# A nanobody against the helical face of a DUF6257 family protein

The target was a DUF6257 family protein from *Streptomyces*, and the binder was a nanobody, a single antibody domain that reads its target mostly through three loops, CDR1, CDR2 and CDR3. The site posed a mixed chemical problem. Its helices offered a greasy strip of isoleucine, methionine, leucine and small alanines, bordered by acidic and basic side chains, while nearby loops added a glutamate, a lysine and prolines. A binder had to cover the strip with side chains of suitable size and also answer the charges around it.

Every structure and every outcome described here was computed, not measured at the bench; whether any of these designs binds in reality is unknown. Residues are numbered sequentially along each chain shown.

Target sequence: MGAPVPAKPEPQLTASEKTKAAWLIARMAKRAVAGPEVDQSDLERKLDRLLDAARKREAEAQSLR

Starting nanobody: QVQLVESGGGLVQAGGSLRLSCVVSGSIGSYYTMGWYRQAPGKQRELVAAITNAGTTNYVDSVKGRFTISKDNAKKTVYLQMNSLKPEDTADYFCNLRGFSGSRENVWGQGTQVTVSS

Backbone model:
């Protein structure tokens, strides 16, 4: 089995999750004023966690059907 | 693969206007930032303006009130309207995309030169 691991699917977000994602992405865009090499890792981790939580919620909802 | 192609650069007199375009080819996710950066000879590349998927904009202080970043989702294009140009705006201008859906993407275009003569 040599197939590459596929990229994570894009989850559908709730209204609350969309608001949080928009805040994080807006903060990253504002921080970019300091330069293209500015450290964004804290914001990127928060966004990753939010997206992963949405994926888990979708998986749990699908299994309950 | 995502690619960015800039256009619209050129030579313009001080006080003039130019509009840069950045066309995105390929598939992008729903969550991203795009921006225009510039680099003058002997200087580091700096942000000019950024726009998020939600439409939130940010500008460096030196261009506020003169430059406007915008997007057209149907055309997958981001624009930089540059008004009241100054010789200090002379630089190579680059489009950037940072994507956050699925895999991390950080894509740059090849640049378009803007030269403002006095």
């Amino acid at each position: 089995m040599g197939a590459p691991v596929p990229a994570k699917p894009e989850p559908q977000l709730t209204a609350s999750e969309k608001t949080k994602a928009a805040w994080l992405i807006a903060r990253m865009a504002k921080r970019a004023v300091a330069g293209p090499e500015v450290d964004q890792s804290d914001l990127e981790r928060k966004l990753d966690r939010l997206l992963d939580a949405a994926r888990k919620r979708e998986a749990e909802a699908q299994s309950l059907r | 693969q995502v690619q960015l192609v800039e256009s619209g650069g050129g030579l313009v007199q001080a006080g003039g206007s130019l509009r840069l375009s950045c066309v995105v080819s390929g598939s992008i996710g729903s969550y991203y930032t795009m921006g225009w950066y510039r680099q003058a000879p002997g200087k580091q590349r700096e942000l000019v303006a950024a726009i998020t998927n939600a439409g939130t904009t940010n500008y460096v202080d030196s261009v506020k009130g003169r430059f406007t970043i915008s997007k057209d989702n149907a055309k997958k294009t981001v624009y930089l309207q540059m008004n009241s140009l100054k010789p200090e705006d002379t630089a190579d201008y680059f489009c950037n995309l940072r994507g956050f859906s699925g895999s991390r993407e950080n894509v740059w275009g090849q640049g378009t030169q803007v030269t403002v003569s006095s």

In the starting model, CDR1 of the nanobody supplied S30, which hydrogen-bonded to target E10 through both backbone and side chain; Y31, which lay against target E10, L13, I25 and L51; and T33, which rested on target A29. In CDR2, T52 met target I25 and N58 met target K30. In CDR3, F100 covered target M28 and L47, S101 touched target E10, and R98 and R104 formed salt bridges with target E44 and D48. Framework residues Y37 and W108 sat against target P36, and L47 of the nanobody against target A32 and V33.

Each design below was made from the working design, the best found up to that point, and compared with it.

## T52M, S101N and G102E

This design changed one CDR2 residue and two neighbors in CDR3. It was predicted to bind far worse than the starting nanobody, which remained the working design. Before the edits, T52 lay against target I25, S101 against target E10, and G102 came only lightly near target K8 and R55. The model settled on no reliable placement for the edited nanobody, so its new contacts cannot be read. The contacts do not explain the result, and the three edits cannot be separated.

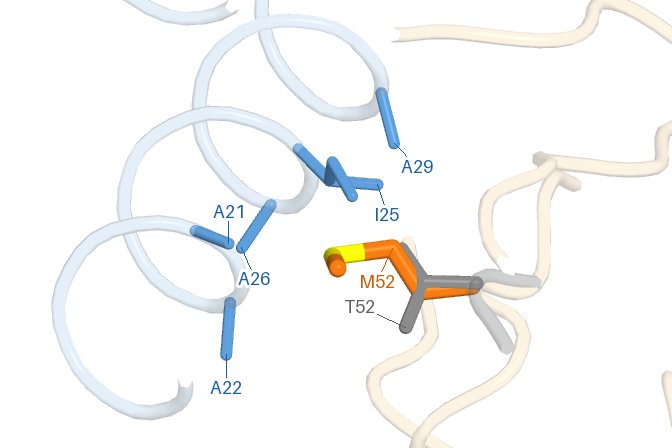
Close-up of T52M laid onto the earlier design's pose, with the old side chain in gray, the new one in orange and target residues A21, A22, I25, A26 and A29 in blue. Throughout, dashed lines are the polar contacts of just the one model drawn; the discussion ignores those that don't recur across predictions.

## F100L and R104K

Both edits fell in CDR3. Predicted binding improved, and the pair was carried forward into the working design. F100 had covered target M28 and L47; L100 kept both and also reached target I25. K104 preserved the salt bridge with target D48, as expected from a swap of one positive charge for another. Elsewhere, Y31 gave up its contact with target E10. The smaller, non-aromatic leucine may have suited the greasy strip better, though the pair was not tested apart.

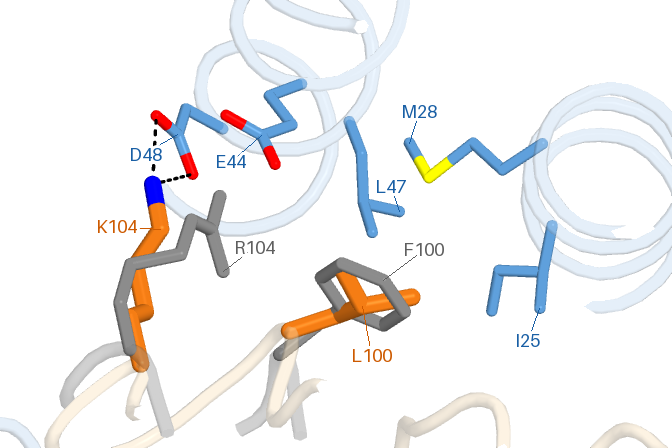
Close-up of F100L and R104K with target residues I25, M28, E44, L47 and D48.

## G102K

This single edit put a long, charged side chain in CDR3 where there had been none. The design scored far below the working design, which stayed as it was. G102 had made only slight contact with target E10, and no dependable pose emerged for the lysine. Opposite charge alone might have suggested a gain beside E10. The prediction went the other way, perhaps because a long side chain was hard to accommodate there.

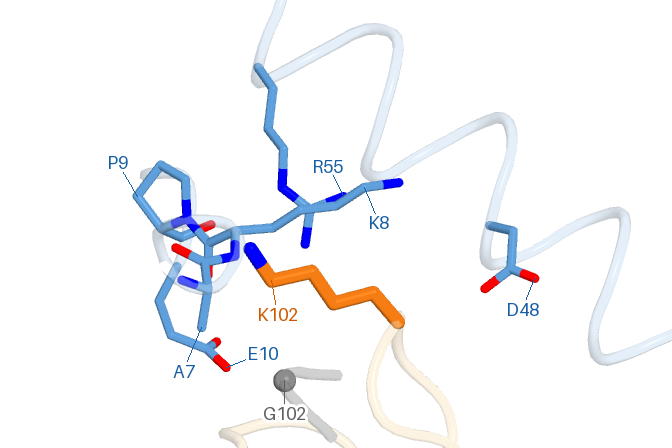
Close-up of G102K laid onto the earlier design's pose, with target residues A7, K8, P9, E10, D48 and R55.

## G29S, Y31L and T33I

Three CDR1 residues changed together. The design came out far ahead in the prediction and became the working design. S29, like G29, only grazed target E10. L31 kept the contact with target I25 but gave up those Y31 had made with L13 and L51. I33 held on to target A29 and added I25 and M28. In CDR3, S101 now met target L51, and its backbone hydrogen-bonded to target R55. A plausible reason is the greater aliphatic surface at position 33, facing a greasy part of the target, but this design alone could not assign the credit.

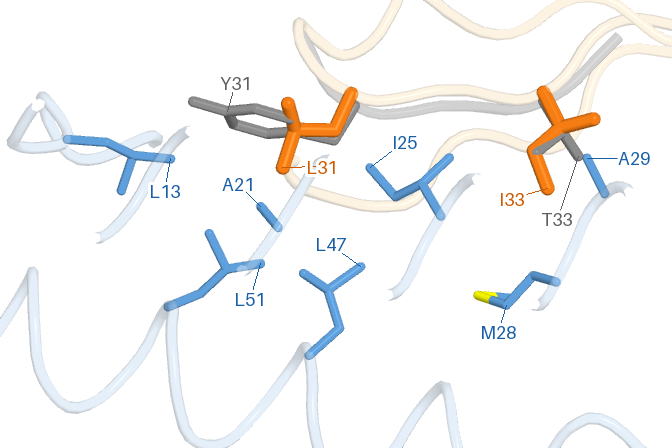
Close-up of Y31L and T33I with target residues L13, A21, I25, M28, A29, L47 and L51.

## A50W and L100M

One edit enlarged a small CDR2 residue; the other exchanged one greasy CDR3 side chain for another. By the model, this design was far less likely to bind, and neither edit was kept. A50 had only brushed target A29, whereas W50 lay across target M28, A29 and A32. M100 kept target M28 and L47 but lost I25. More contact at position 50 did not bring a better prediction; the bulk of tryptophan may have cost more than it gave, although L100M could also have contributed.

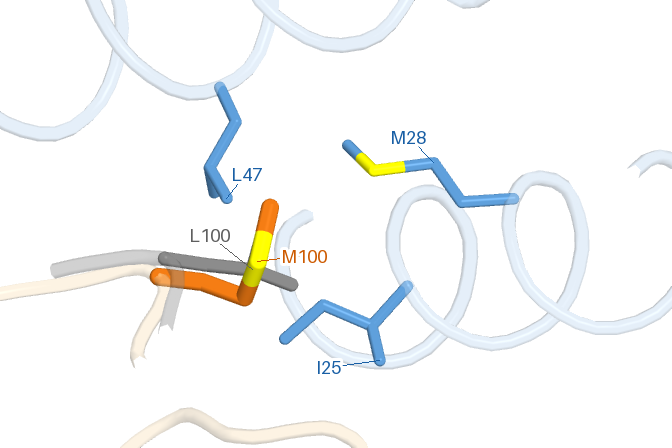
Close-up of L100M with target residues I25, M28 and L47.

## I33D

Here a single CDR1 residue went from greasy to negatively charged. Predicted binding was sharply reduced, and the working design kept I33. That isoleucine had rested on target I25, M28 and A29; with aspartate, the model gave no trustworthy pose. The likely reason is polarity: a charged group is poorly matched to such greasy neighbors.

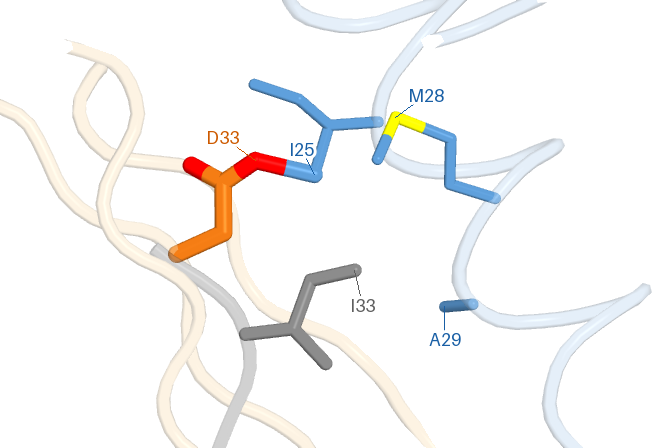
Close-up of I33D with target residues I25, M28 and A29.

## S29L

This edit placed a larger, greasy side chain near the start of CDR1. The design scored below the working design, so S29 stayed. L29 made no more of target E10 than the serine had, a slight contact in both cases. Other changes appeared further away: S101 shifted from target L51 to E10, and W108 lost target P36. Leucine had little to gain beside a charged glutamate, which may be why the added bulk did not help.

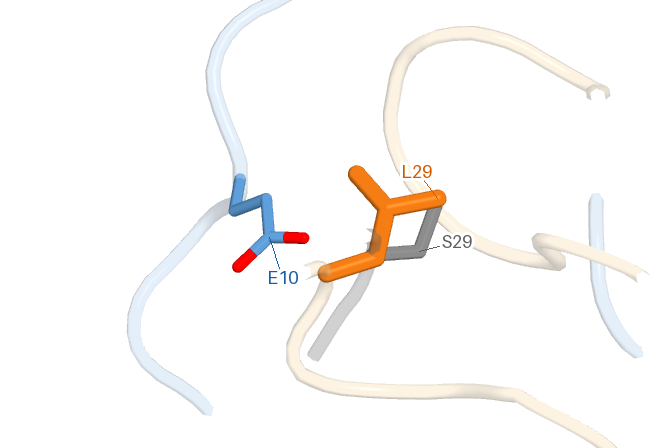
Close-up of S29L with target residue E10.

## L31Y and I33T

These edits returned two CDR1 positions to their starting residues while leaving S29 in place. The design was predicted to bind far worse and was not carried forward. Y31 regained target E10, L13 and L51 alongside I25, yet T33 kept only A29, and S101 lost both its contact with L51 and its backbone hydrogen bond to R55. The comparison indicated that L31 and I33, as a pair, accounted for much of the earlier predicted gain. Loss of aliphatic surface at position 33 may explain the drop; the wider reach of the tyrosine did not make up for it.

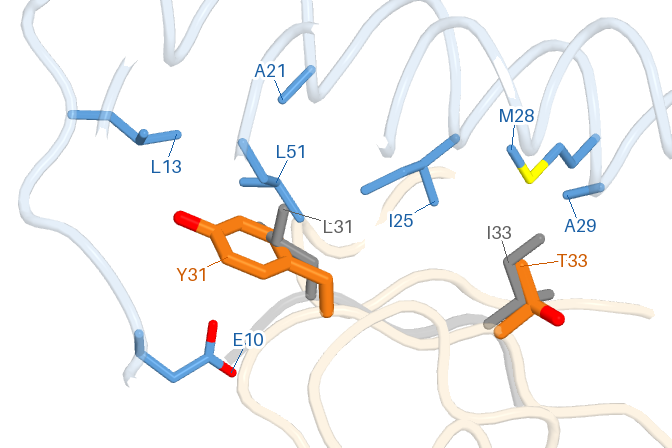
Close-up of L31Y and I33T with target residues E10, L13, A21, I25, M28, A29 and L51.

## G102H

Histidine replaced glycine in CDR3. Predicted binding was about unchanged, and the working design kept the glycine. G102 had only skimmed target A7, K8 and E10. H102 lay against A7 and E10, and hydrogen-bonded to the backbone of K8 through both its own backbone and its side chain. Meanwhile S101 lost target L51. The new contacts may have been offset by that loss.

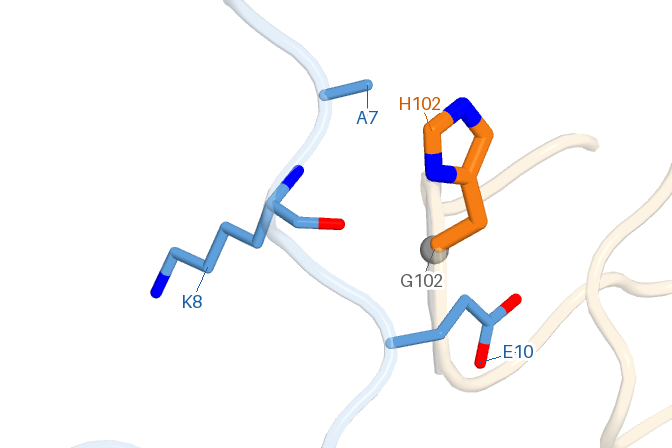
Close-up of G102H with target residues A7, K8 and E10.

## L31V, N58T and R98N

This design touched all three CDRs. It scored far below the working design, which was left unchanged. L31 had met target I25, N58 had met A29 and K30, and R98 had formed a salt bridge with E44. No new contacts could be read, because the model was unsure of the pose. Asparagine carries no charge and could not have kept the salt bridge, a possible reason for the drop, but the other edits may have mattered as well.

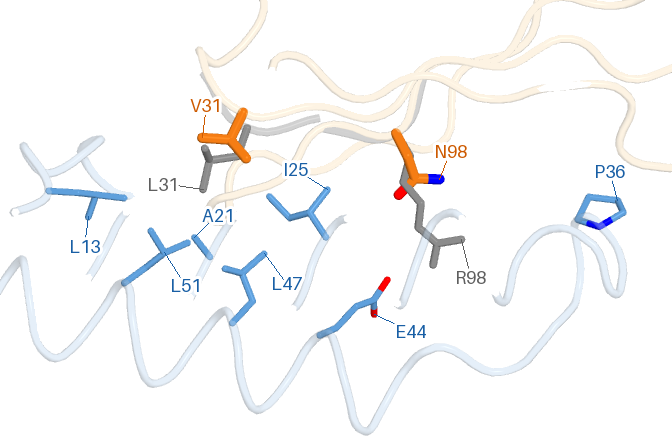
Close-up of L31V and R98N laid onto the earlier design's pose, with target residues L13, A21, I25, P36, E44, L47 and L51.

## S30R

A small polar CDR1 residue became a long, positively charged one. The prediction barely moved, and S30 was retained. The backbone hydrogen bond to target E10 survived. In place of the serine side chain's own hydrogen bond to E10, R30 lay against that residue and hydrogen-bonded to the backbone of target P11. R98 also touched target Q40. One set of polar contacts seems to have replaced another at little net change.

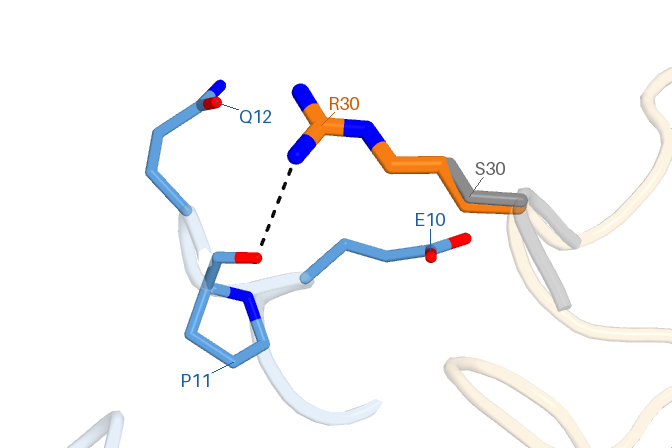
Close-up of S30R with target residues E10, P11 and Q12.

## I33L

This edit exchanged one aliphatic side chain for another of the same size in CDR1. The design came out ahead in the prediction, and L33 entered the working design. L33 kept target M28 and A29 but no longer met I25. Nearby in CDR2, A50 now rested on target A29, and the side chain of N58 hydrogen-bonded to the backbone of A29. Leucine's different shape may have let these neighbors sit closer to the helix.

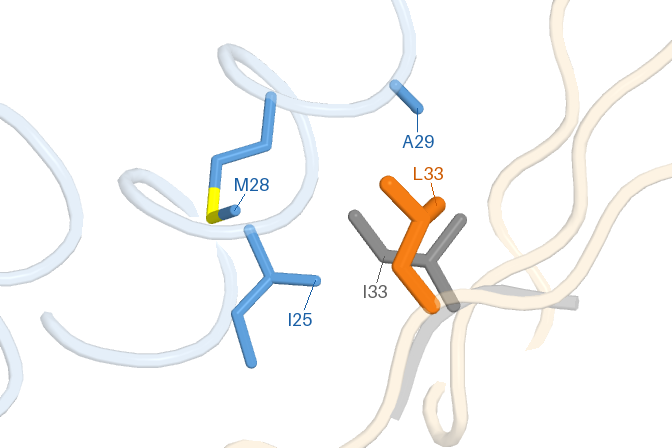
Close-up of I33L with target residues I25, M28 and A29.

## Y32R and L100I

One edit brought a positive charge into CDR1, and the other altered the shape of a greasy CDR3 side chain. The model rated this design far less likely to bind, and both edits were dropped. R32, like Y32, made only passing contact with target I25. I100 kept target I25 and L47 but lost M28. The poorer cover of M28 may have contributed, but the effect of Y32R could not be separated from it.

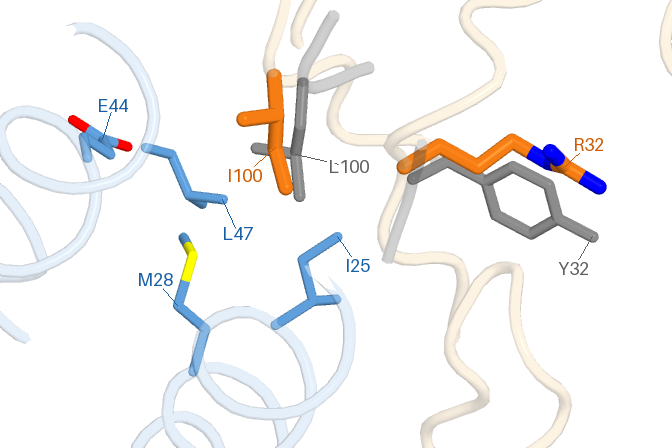
Close-up of Y32R and L100I with target residues I25, M28, E44 and L47.

## S30Y

Position 30 of CDR1 received an aromatic side chain. The design scored about level with the working design, which kept its serine. Y30 retained the backbone hydrogen bond to target E10 and lay against that residue, in place of the side-chain hydrogen bond S30 had made. The surviving backbone bond may explain why the change mattered so little.

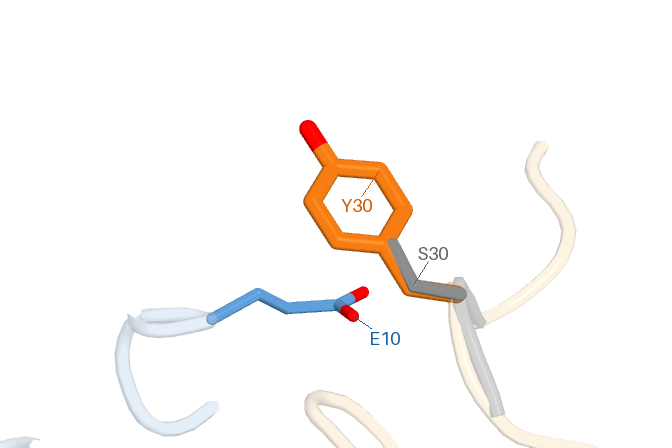
Close-up of S30Y with target residue E10.

## S29G, L31E and N58D

Two CDR1 residues and one CDR2 residue changed, two of them to acids. Predicted binding was reduced, and the working design stood. G29 still only grazed target E10, and E31 still met I25. D58 gained a salt bridge with target K30 but lost N58's contact with A29 and its hydrogen bond to the A29 backbone; S101 also lost target L51. A charged side chain against greasy I25 was a likely burden, though the edits were not tested apart.

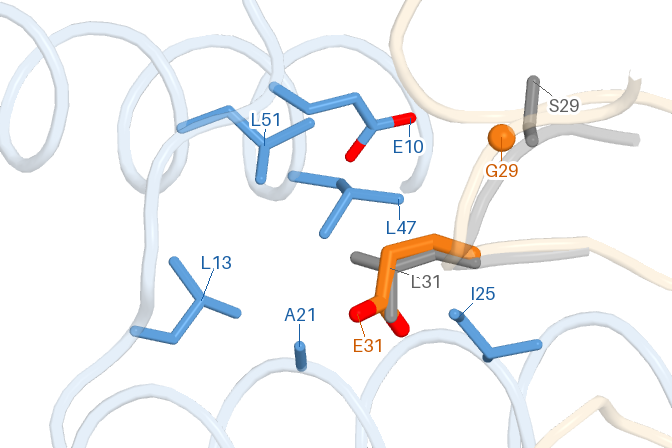
Close-up of S29G and L31E with target residues E10, L13, A21, I25, L47 and L51.

## L31P, G102K and S103W

This design combined a CDR1 proline with two larger CDR3 side chains. It was predicted to bind far worse, and nothing was carried forward. L31 had rested on target I25, while G102 and S103 had made only light contact around A7, K8 and E10. The modelled pose was too uncertain to show what replaced them. G102K had already lowered the prediction greatly by itself, so it probably contributed here; the other two edits remained unresolved.

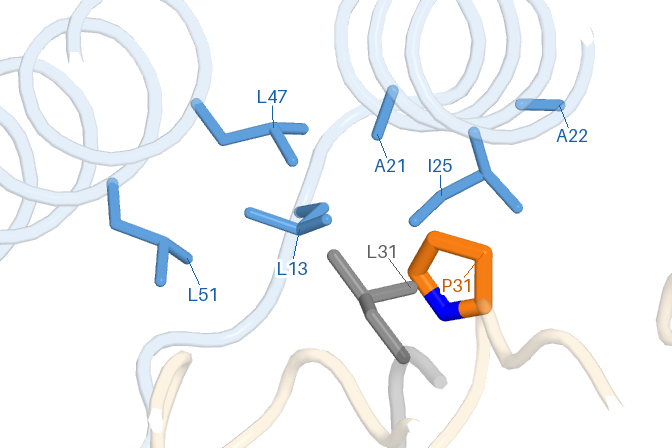
Close-up of L31P with target residues L13, A21, A22, I25, L47 and L51.

## L33A and L100V

Both edits shortened greasy side chains, one in CDR1 and one in CDR3. The design fell far behind the working design, which kept both leucines. A33 lost target M28 and A29 and only skimmed I25, while V100 still met I25, M28 and L47. A50 lost its contact with A29, and N58 its hydrogen bond there. The missing bulk at position 33 was the more visible change, but the pair left the blame shared.

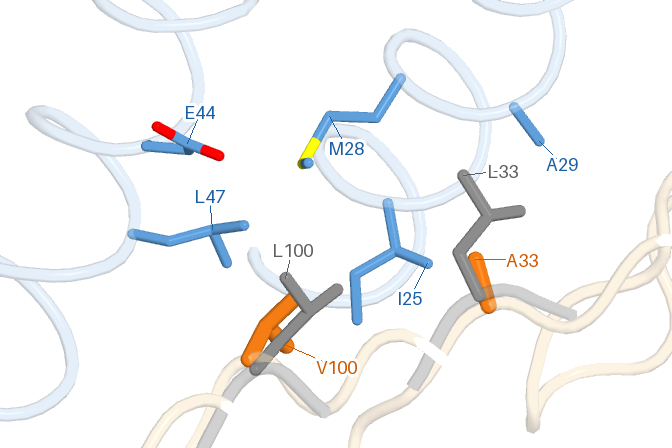
Close-up of L33A and L100V with target residues I25, M28, A29, E44 and L47.

## S29K and N53G

A positive charge entered CDR1, and a CDR2 residue lost its side chain. By the model, binding was much less likely, and the working design did not change. K29 lay against target E10, a sensible pairing of opposite charges, while G53 lost N53's slight contact with I25. N58 gave up its hydrogen bond to the A29 backbone, and S101 moved from L51 to E10. These losses may have outweighed the gain at E10, but they do not show which edit caused them.

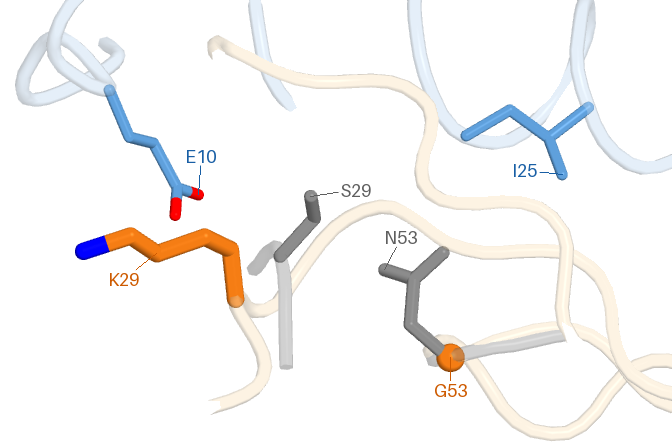
Close-up of S29K and N53G with target residues E10 and I25.

## L33R and G102A

The last design replaced a greasy CDR1 residue with a charged one and added a small side chain in CDR3. It was predicted to bind far worse, and neither edit was adopted. R33 kept target M28 but lost A29, and A50 also lost A29. A102 met E10 and formed a backbone-to-backbone hydrogen bond with K8, while S101 lost L51. Placing a positive charge on the greasy strip was the likelier cost, although G102A was never tested alone.

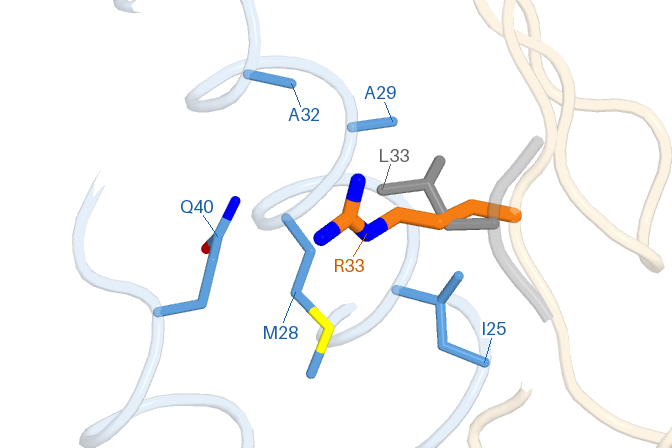
Close-up of L33R and G102A's partner position, with target residues I25, M28, A29, A32 and Q40.

## The final design

The best design was the one reached with I33L. It differed from the starting nanobody by G29S, Y31L, T33L, F100L and R104K, and its predicted binding was far better than the start.

Final nanobody: QVQLVESGGGLVQAGGSLRLSCVVSGSISSLYLMGWYRQAPGKQRELVAAITNAGTTNYVDSVKGRFTISKDNAKKTVYLQMNSLKPEDTADYFCNLRGLSGSKENVWGQGTQVTVSS

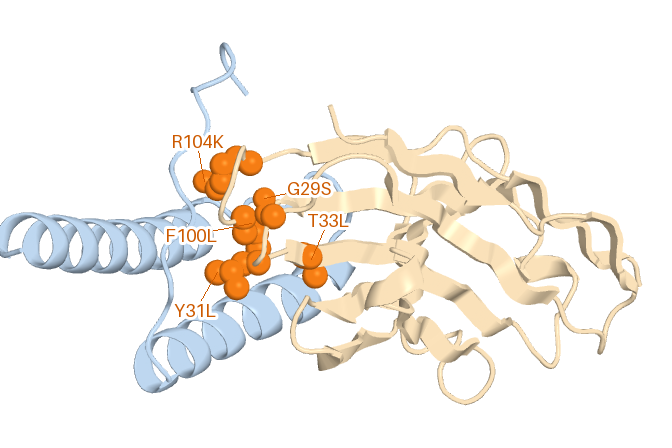
The whole final complex, with the target in pale blue, the binder in pale orange and the side chains that differ from the start as orange spheres.

## What this target wants from a binder

The predictions favored a greasy core of leucines at binder positions 31, 33 and 100, set against target I25, M28, A29 and L47. Position 33 gave the clearest lesson: leucine scored above isoleucine and aspartate far below it, each tested alone, while threonine, alanine and arginine all did poorly in combinations. It wanted a large aliphatic side chain, without charge. At 31 and 100, leucine was the best residue found, but its rivals were tested only alongside other edits, so that preference is less certain.

Around this core, the predictions favored positive charge at positions 98 and 104, facing target E44 and D48. Lysine kept the salt bridge at 104 as arginine had; removing the charge at 98 was tried only in a group. N58 was worth keeping for its contacts with A29 and K30, though its replacements were never isolated.

Position 30 was tolerant: serine, arginine and tyrosine scored alike, and all kept the backbone hydrogen bond to E10. Position 102 accepted glycine or histidine, but lysine was strongly disfavored. Leucine at position 29 also lowered the prediction. The advice these models support is to fill the greasy strip with well-fitted aliphatic side chains, keep charge off it, answer the acidic residues at its edge, and avoid assuming that a larger side chain or an added contact will improve binding.